The target is the 50S ribosomal protein L7ae from a Clostridiaceae bacterium, and the binder is a nanobody (VHH). Its site on the target spans helices, strands and the loops between them.

Target sequence: MTAKHNKERPVEAEMTPKRVLSFIGLAAKAGKIVAGFDGVSMSIGQKTVKLVIIARDTSPGTAKKIESLCNNEHVPVYRFFEKDAIGDALGKSPKAIVAVTDDNFSKEIANKLDRLIRTMAE

Starting nanobody: QVQLQESGGGLVQPGGSLRLSCAASGSVSILDIRGWYRQAPGKQREPVAISYNKRPPSYAEPVKGRFTISRDNAQNKVYLQMNSLKPEDTAVYYCWLFSFELGRVSWGQGTQVTVSS

Residues are numbered sequentially along each chain, not by an antibody scheme. In the starting complex, CDR1 meets target E67, CDR2 reaches N71, P76, Y78, D114 and R118, and CDR3 lies against Y78, R79 and the helix bearing I117, M120 and A121. All structures and outcomes here are computed rather than measured, and real binding may differ.

## W96→F

Binder W96, in CDR3, rests against target I117. In the W96→F variant, predicted binding is weaker than in the starting design. The model finds no reliable binding mode, perhaps because the smaller ring covers I117 less well. W96 stays.

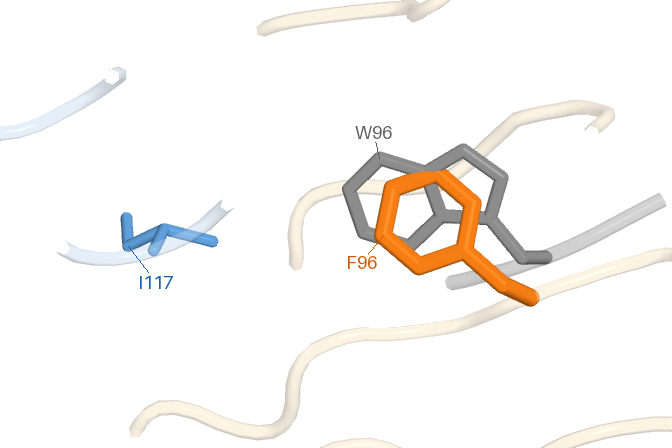
W96→F beside target I117, with the old side chain gray, the new one orange and target residues blue. Each close-up shows one of several predicted models, with close polar atoms joined by dashes; the text follows the consensus of the predictions, so the two can differ.

## L31→E

Binder L31, in CDR1, lies against target E67. In a word, the prediction for L31→E is worse. The variant has no well-defined placement, plausibly because the new carboxylate repels E67. The mutation is dropped.

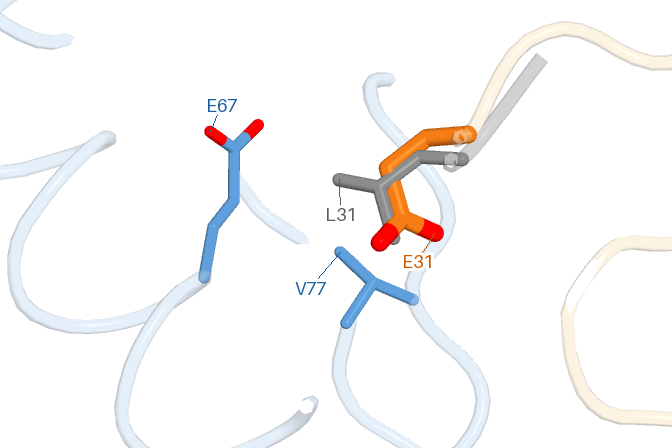
L31→E with target E67 and V77.

## F98→L

Binder F98, in CDR3, contacts target I117 and M120. The F98→L variant's predicted affinity sinks far below that of the best design so far. No dependable complex emerges. Leucine is also hydrophobic, so this patch may need the breadth of a ring. F98 stays.

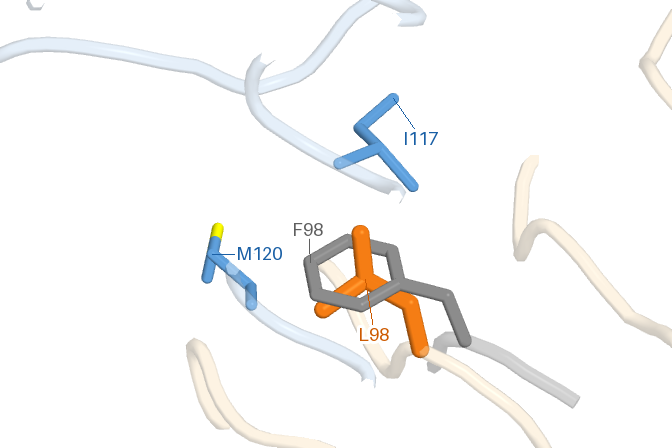
F98→L with target I117 and M120.

## I33→R and Y52→S

Binder I33, in CDR1, only grazes target Y78, D114 and I117, while Y52, in CDR2, rests on D114 and hydrogen-bonds to R118. With I33→R and Y52→S, the binder appears in the model to bind much less tightly, and its position becomes uncertain. Serine lacks tyrosine's reach and arginine may crowd the interface, but their effects cannot be separated. Neither is kept.

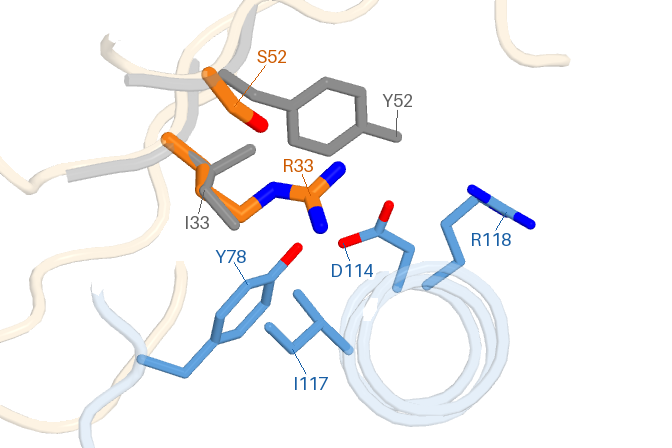
I33→R and Y52→S, laid onto the earlier design's pose, with target Y78, D114, I117 and R118.

## R55→V and F98→G

Binder R55, in CDR2, lies on target P76, hydrogen-bonds to Y78 and forms a salt bridge with D114; F98 covers I117 and M120. Carrying R55→V and F98→G, the binder is severely impaired in predicted binding and has no settled pose. Valine cannot make arginine's polar bonds and glycine has no side chain, so either could be responsible. Both are discarded.

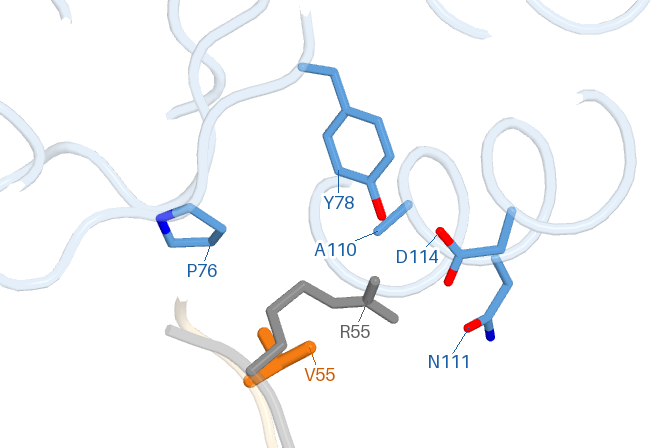
R55→V, laid onto the earlier design's pose, with target P76, Y78, A110, N111 and D114.

## N53→H

Binder N53, in CDR2, makes only slight contact with target P76. Swapping in N53→H is expected to leave a weaker binder. The model cannot place the variant with confidence, and the marginal original contact does not explain why. The mutation is dropped.

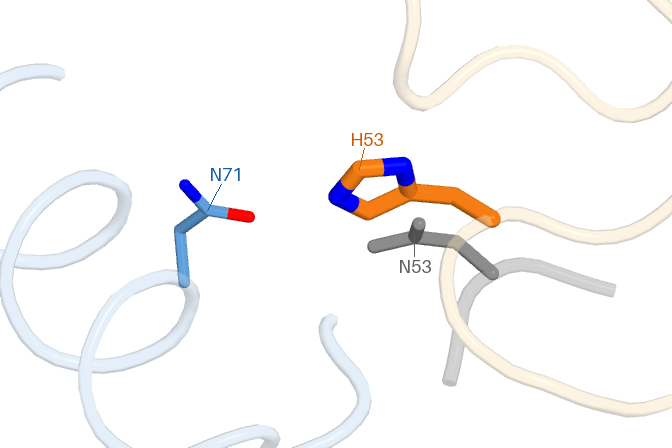
N53→H with target N71.

## R55→L

Here R55, which engages target P76, Y78 and D114, changes alone. In the R55→L variant, modelled binding is far weaker than in the best design so far, with no reliable pose. Leucine offers hydrophobic bulk but neither charge nor hydrogen bonds, suggesting that arginine's polar interactions anchor this loop. R55 stays.

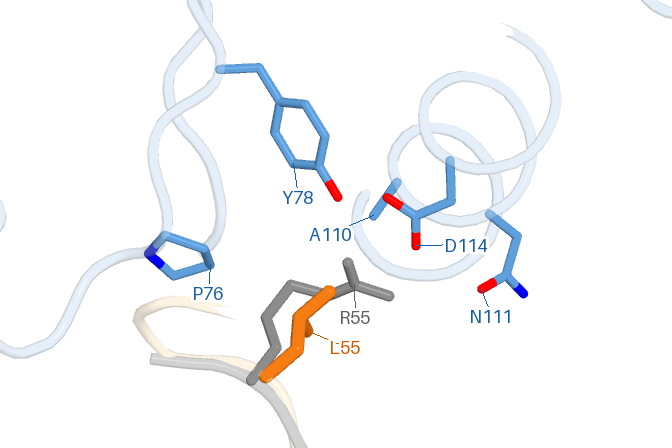
R55→L, laid onto the earlier design's pose, with target P76, Y78, A110, N111 and D114.

## L31→I

Binder L31, next to target E67, is replaced by its isomer. The predicted verdict on L31→I is better. I31 lies against target V77, and binder R55 gains a hydrogen bond to target N111. The β-branched side chain may fit the nonpolar V77 better and subtly reseat the binder. This variant becomes the best design so far.

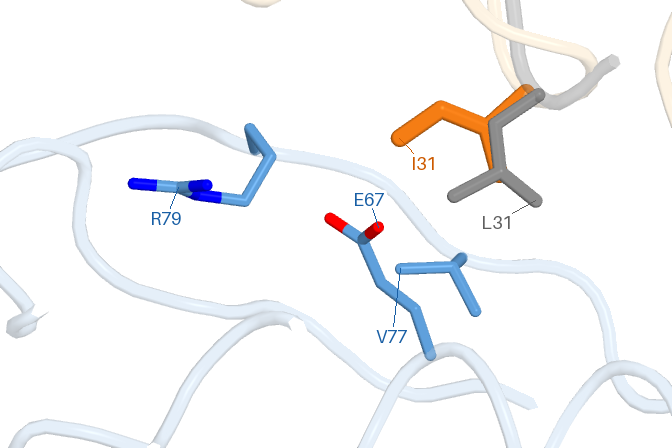
L31→I with target E67, V77 and R79.

## V105→S

Binder V105, in CDR3, sits against target M120 and A121. The V105→S variant's predicted affinity rises above that of the best design so far. Serine only brushes those residues, so the contacts do not explain the gain; a small polar group may simply suit the interface edge. S105 is carried forward.

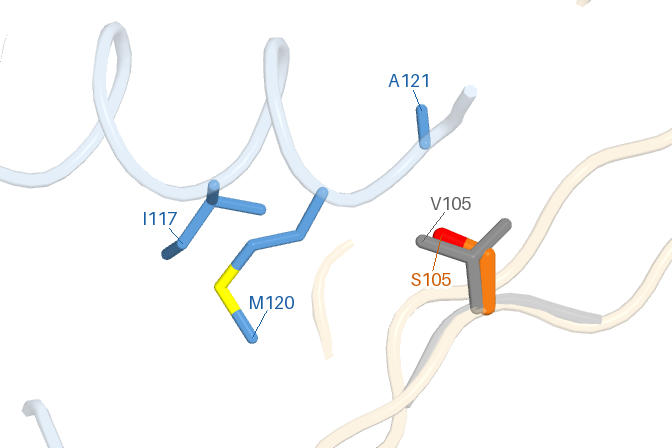
V105→S with target I117, M120 and A121.

## Y52→R

Binder Y52 rests on target D114 and hydrogen-bonds to R118. With Y52→R, the binder is predicted to hold the target much less tightly. R52 forms a salt bridge with D114, and binder I31 gains contact with target E67, but the bond to R118 disappears. A positive charge near R118 and the binder's own R55 may cost more than the salt bridge returns. Y52 stays.

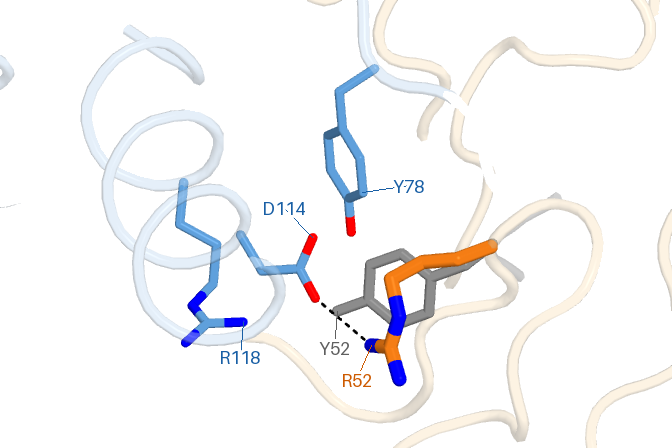
Y52→R with target Y78, D114 and R118.

## N53→F and K54→F

In CDR2, N53 grazes target P76, while K54 hydrogen-bonds to N71 and lies along N71, H74, V75 and P76. Carrying N53→F and K54→F, the binder is improved in predicted binding. F53 meets N71, P76 and V77, and F54 keeps the lysine's packing without its hydrogen bond. Binder I31 also gains contact with target E67. The rings probably bury more surface around P76, though neither can be credited alone. Both are carried forward.

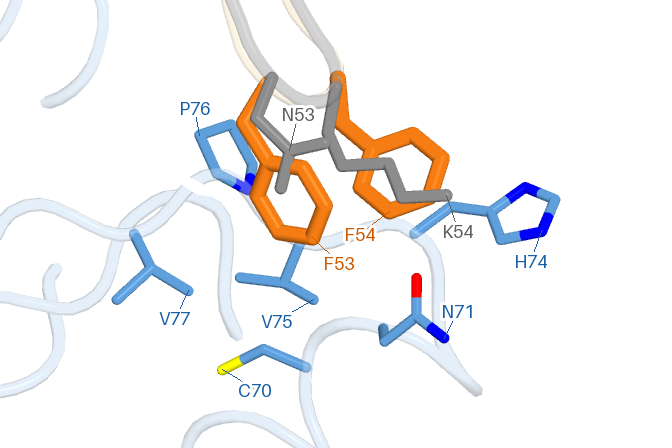
N53→F and K54→F with target C70, N71, H74, V75, P76 and V77.

## F100→Y

Binder F100, in CDR3, contacts target Y78, R79 and I117, and its backbone hydrogen-bonds to target R56. Swapping in F100→Y is predicted to weaken binding. Tyrosine keeps the packing, but the backbone bonds to R56 from this residue and binder E101 are lost. The added hydroxyl may fit poorly and nudge the loop. F100 stays.

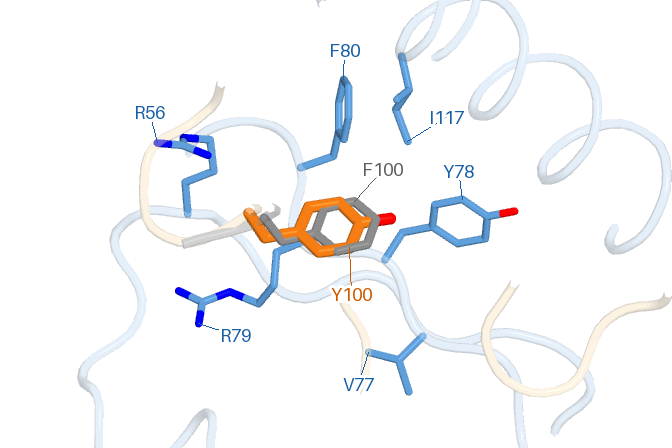
F100→Y with target R56, V77, Y78, R79, F80 and I117.

## G103→A

Binder G103, in CDR3, is in faint contact with target R56 and M120. In the G103→A variant, predicted binding is about as strong as in the best design so far. The contacts remain faint, probably because a methyl group adds little reach. The mutation is not adopted.

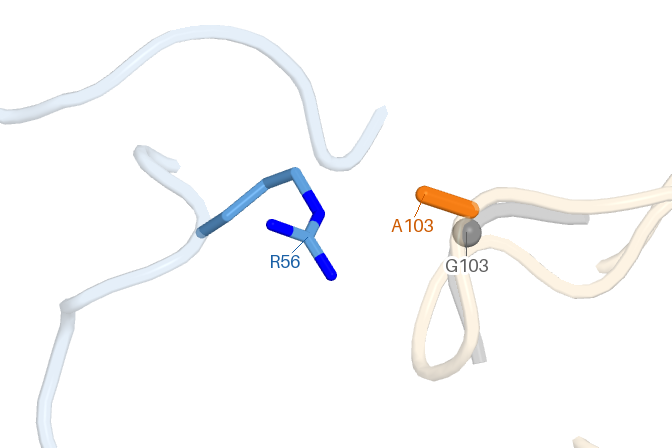
G103→A with target R56.

## I30→L

Binder I30, in CDR1, leans on target N71. The prediction for I30→L is essentially neutral. Leucine touches N71 only lightly, which suggests that this contact contributes little. I30 stays.

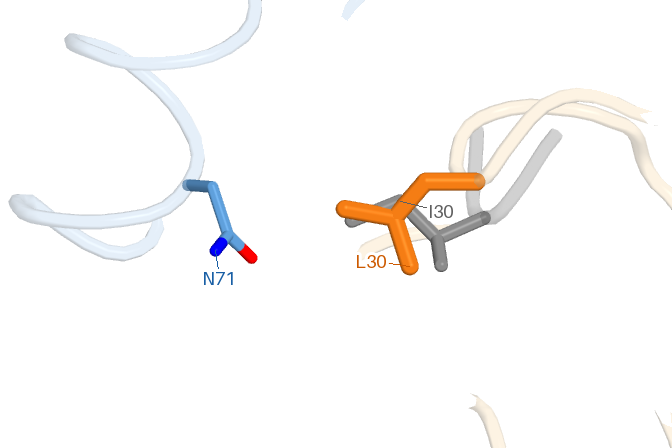
I30→L with target N71.

## G103→F

Position 103 still holds the glycine that skims target R56 and M120. The G103→F variant's computed affinity climbs above that of the best design so far. The ring settles against R56, F80 and M120, although binder F100 and E101 lose their backbone hydrogen bonds to R56. Filling space beyond alanine's reach apparently outweighs that loss. F103 is carried forward.

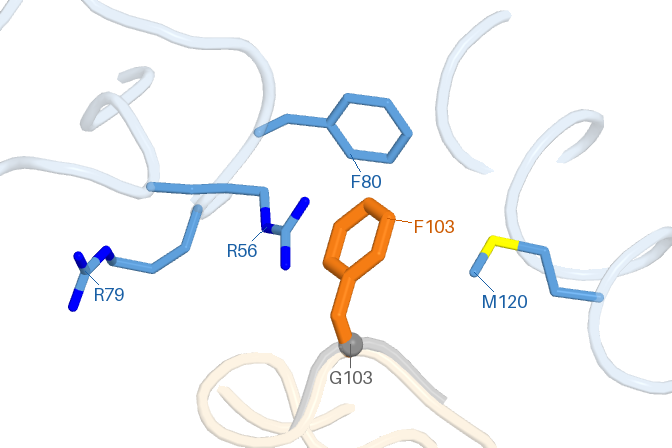
G103→F with target R56, R79, F80 and M120.

## F103→I

Binder F103 lies against target R56, F80 and M120. With F103→I, the binder appears in the model to bind less tightly. Isoleucine retains R56 and M120 but misses F80, which binder F100 now contacts instead. A flat aromatic ring probably spans this patch better than a shorter, branched chain. F103 stays.

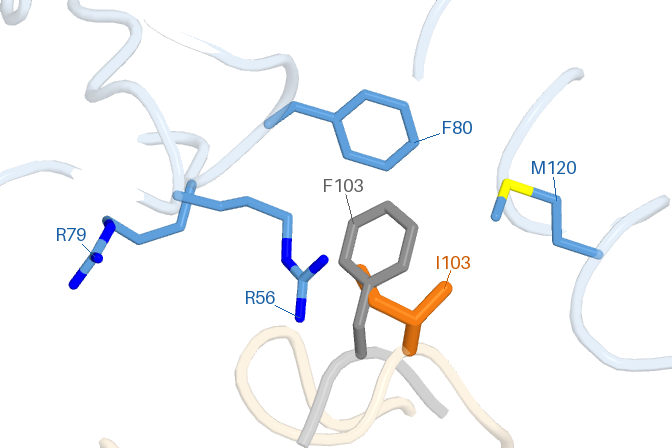
F103→I with target R56, R79, F80 and M120.

## F98→I

Binder F98 still covers target I117 and M120. Carrying F98→I, the binder is impaired in predicted binding relative to the best design so far. I98 touches the same residues and binder R55 gains packing against target Y78, but Y52 loses its hydrogen bond to R118 and W96 its contact with I117. As with leucine, losing the ring seems to unsettle the fit along this helix. F98 stays.

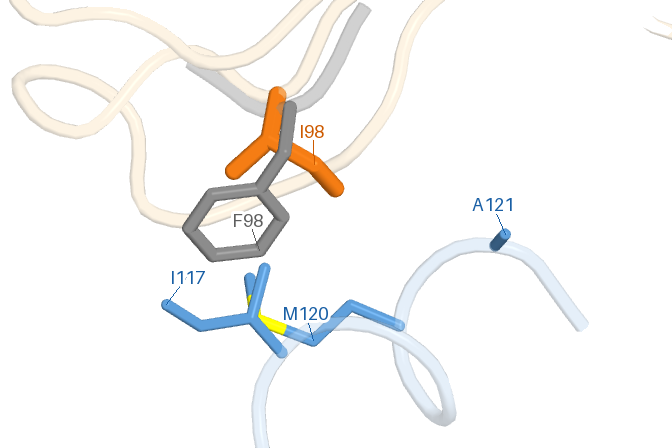
F98→I with target I117, M120 and A121.

## The best design and what the target favors

The best design overall carries L31→I, N53→F, K54→F, G103→F and V105→S. Its predicted binding is far better than the starting design's, and its interface is modelled with confidence.

Final nanobody: QVQLQESGGGLVQPGGSLRLSCAASGSVSIIDIRGWYRQAPGKQREPVAISYFFRPPSYAEPVKGRFTISRDNAQNKVYLQMNSLKPEDTAVYYCWLFSFELFRSSWGQGTQVTVSS

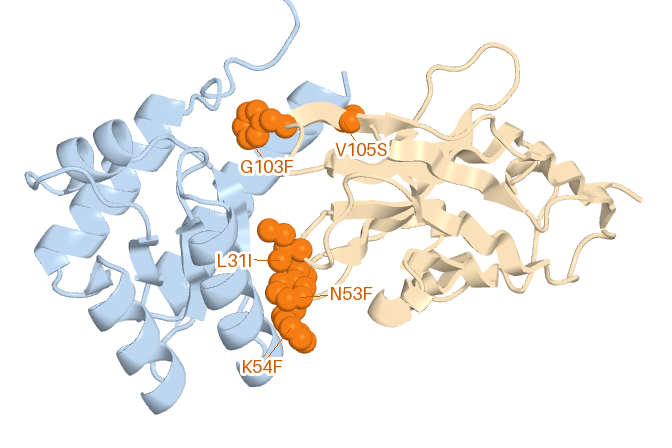
The final complex, with the target pale blue, the binder pale orange and side chains that differ from the start as orange spheres.

The predictions favor large aromatic side chains in CDR3: W96 and F98 on the target helix bearing I117 and M120, F100 against Y78 and R79, and F103 across R56, F80 and M120. In CDR2, they favor a polar anchor, with binder R55 bonding to target Y78, N111 and D114, and Y52 bonding to R118. Beside it, the F53 and F54 pair covers the surface around target P76. Binder position 31 does best with isoleucine near target V77, and position 105 prefers serine to valine.

The predictions disfavor smaller replacements for the rings at binder positions 96, 98 and 103, a hydroxyl on F100, histidine at 53 and a hydrophobic replacement for R55. They also argue against placing like charges together, as with glutamate at 31 beside target E67, or arginine at 52 near target R118, even when a new salt bridge forms.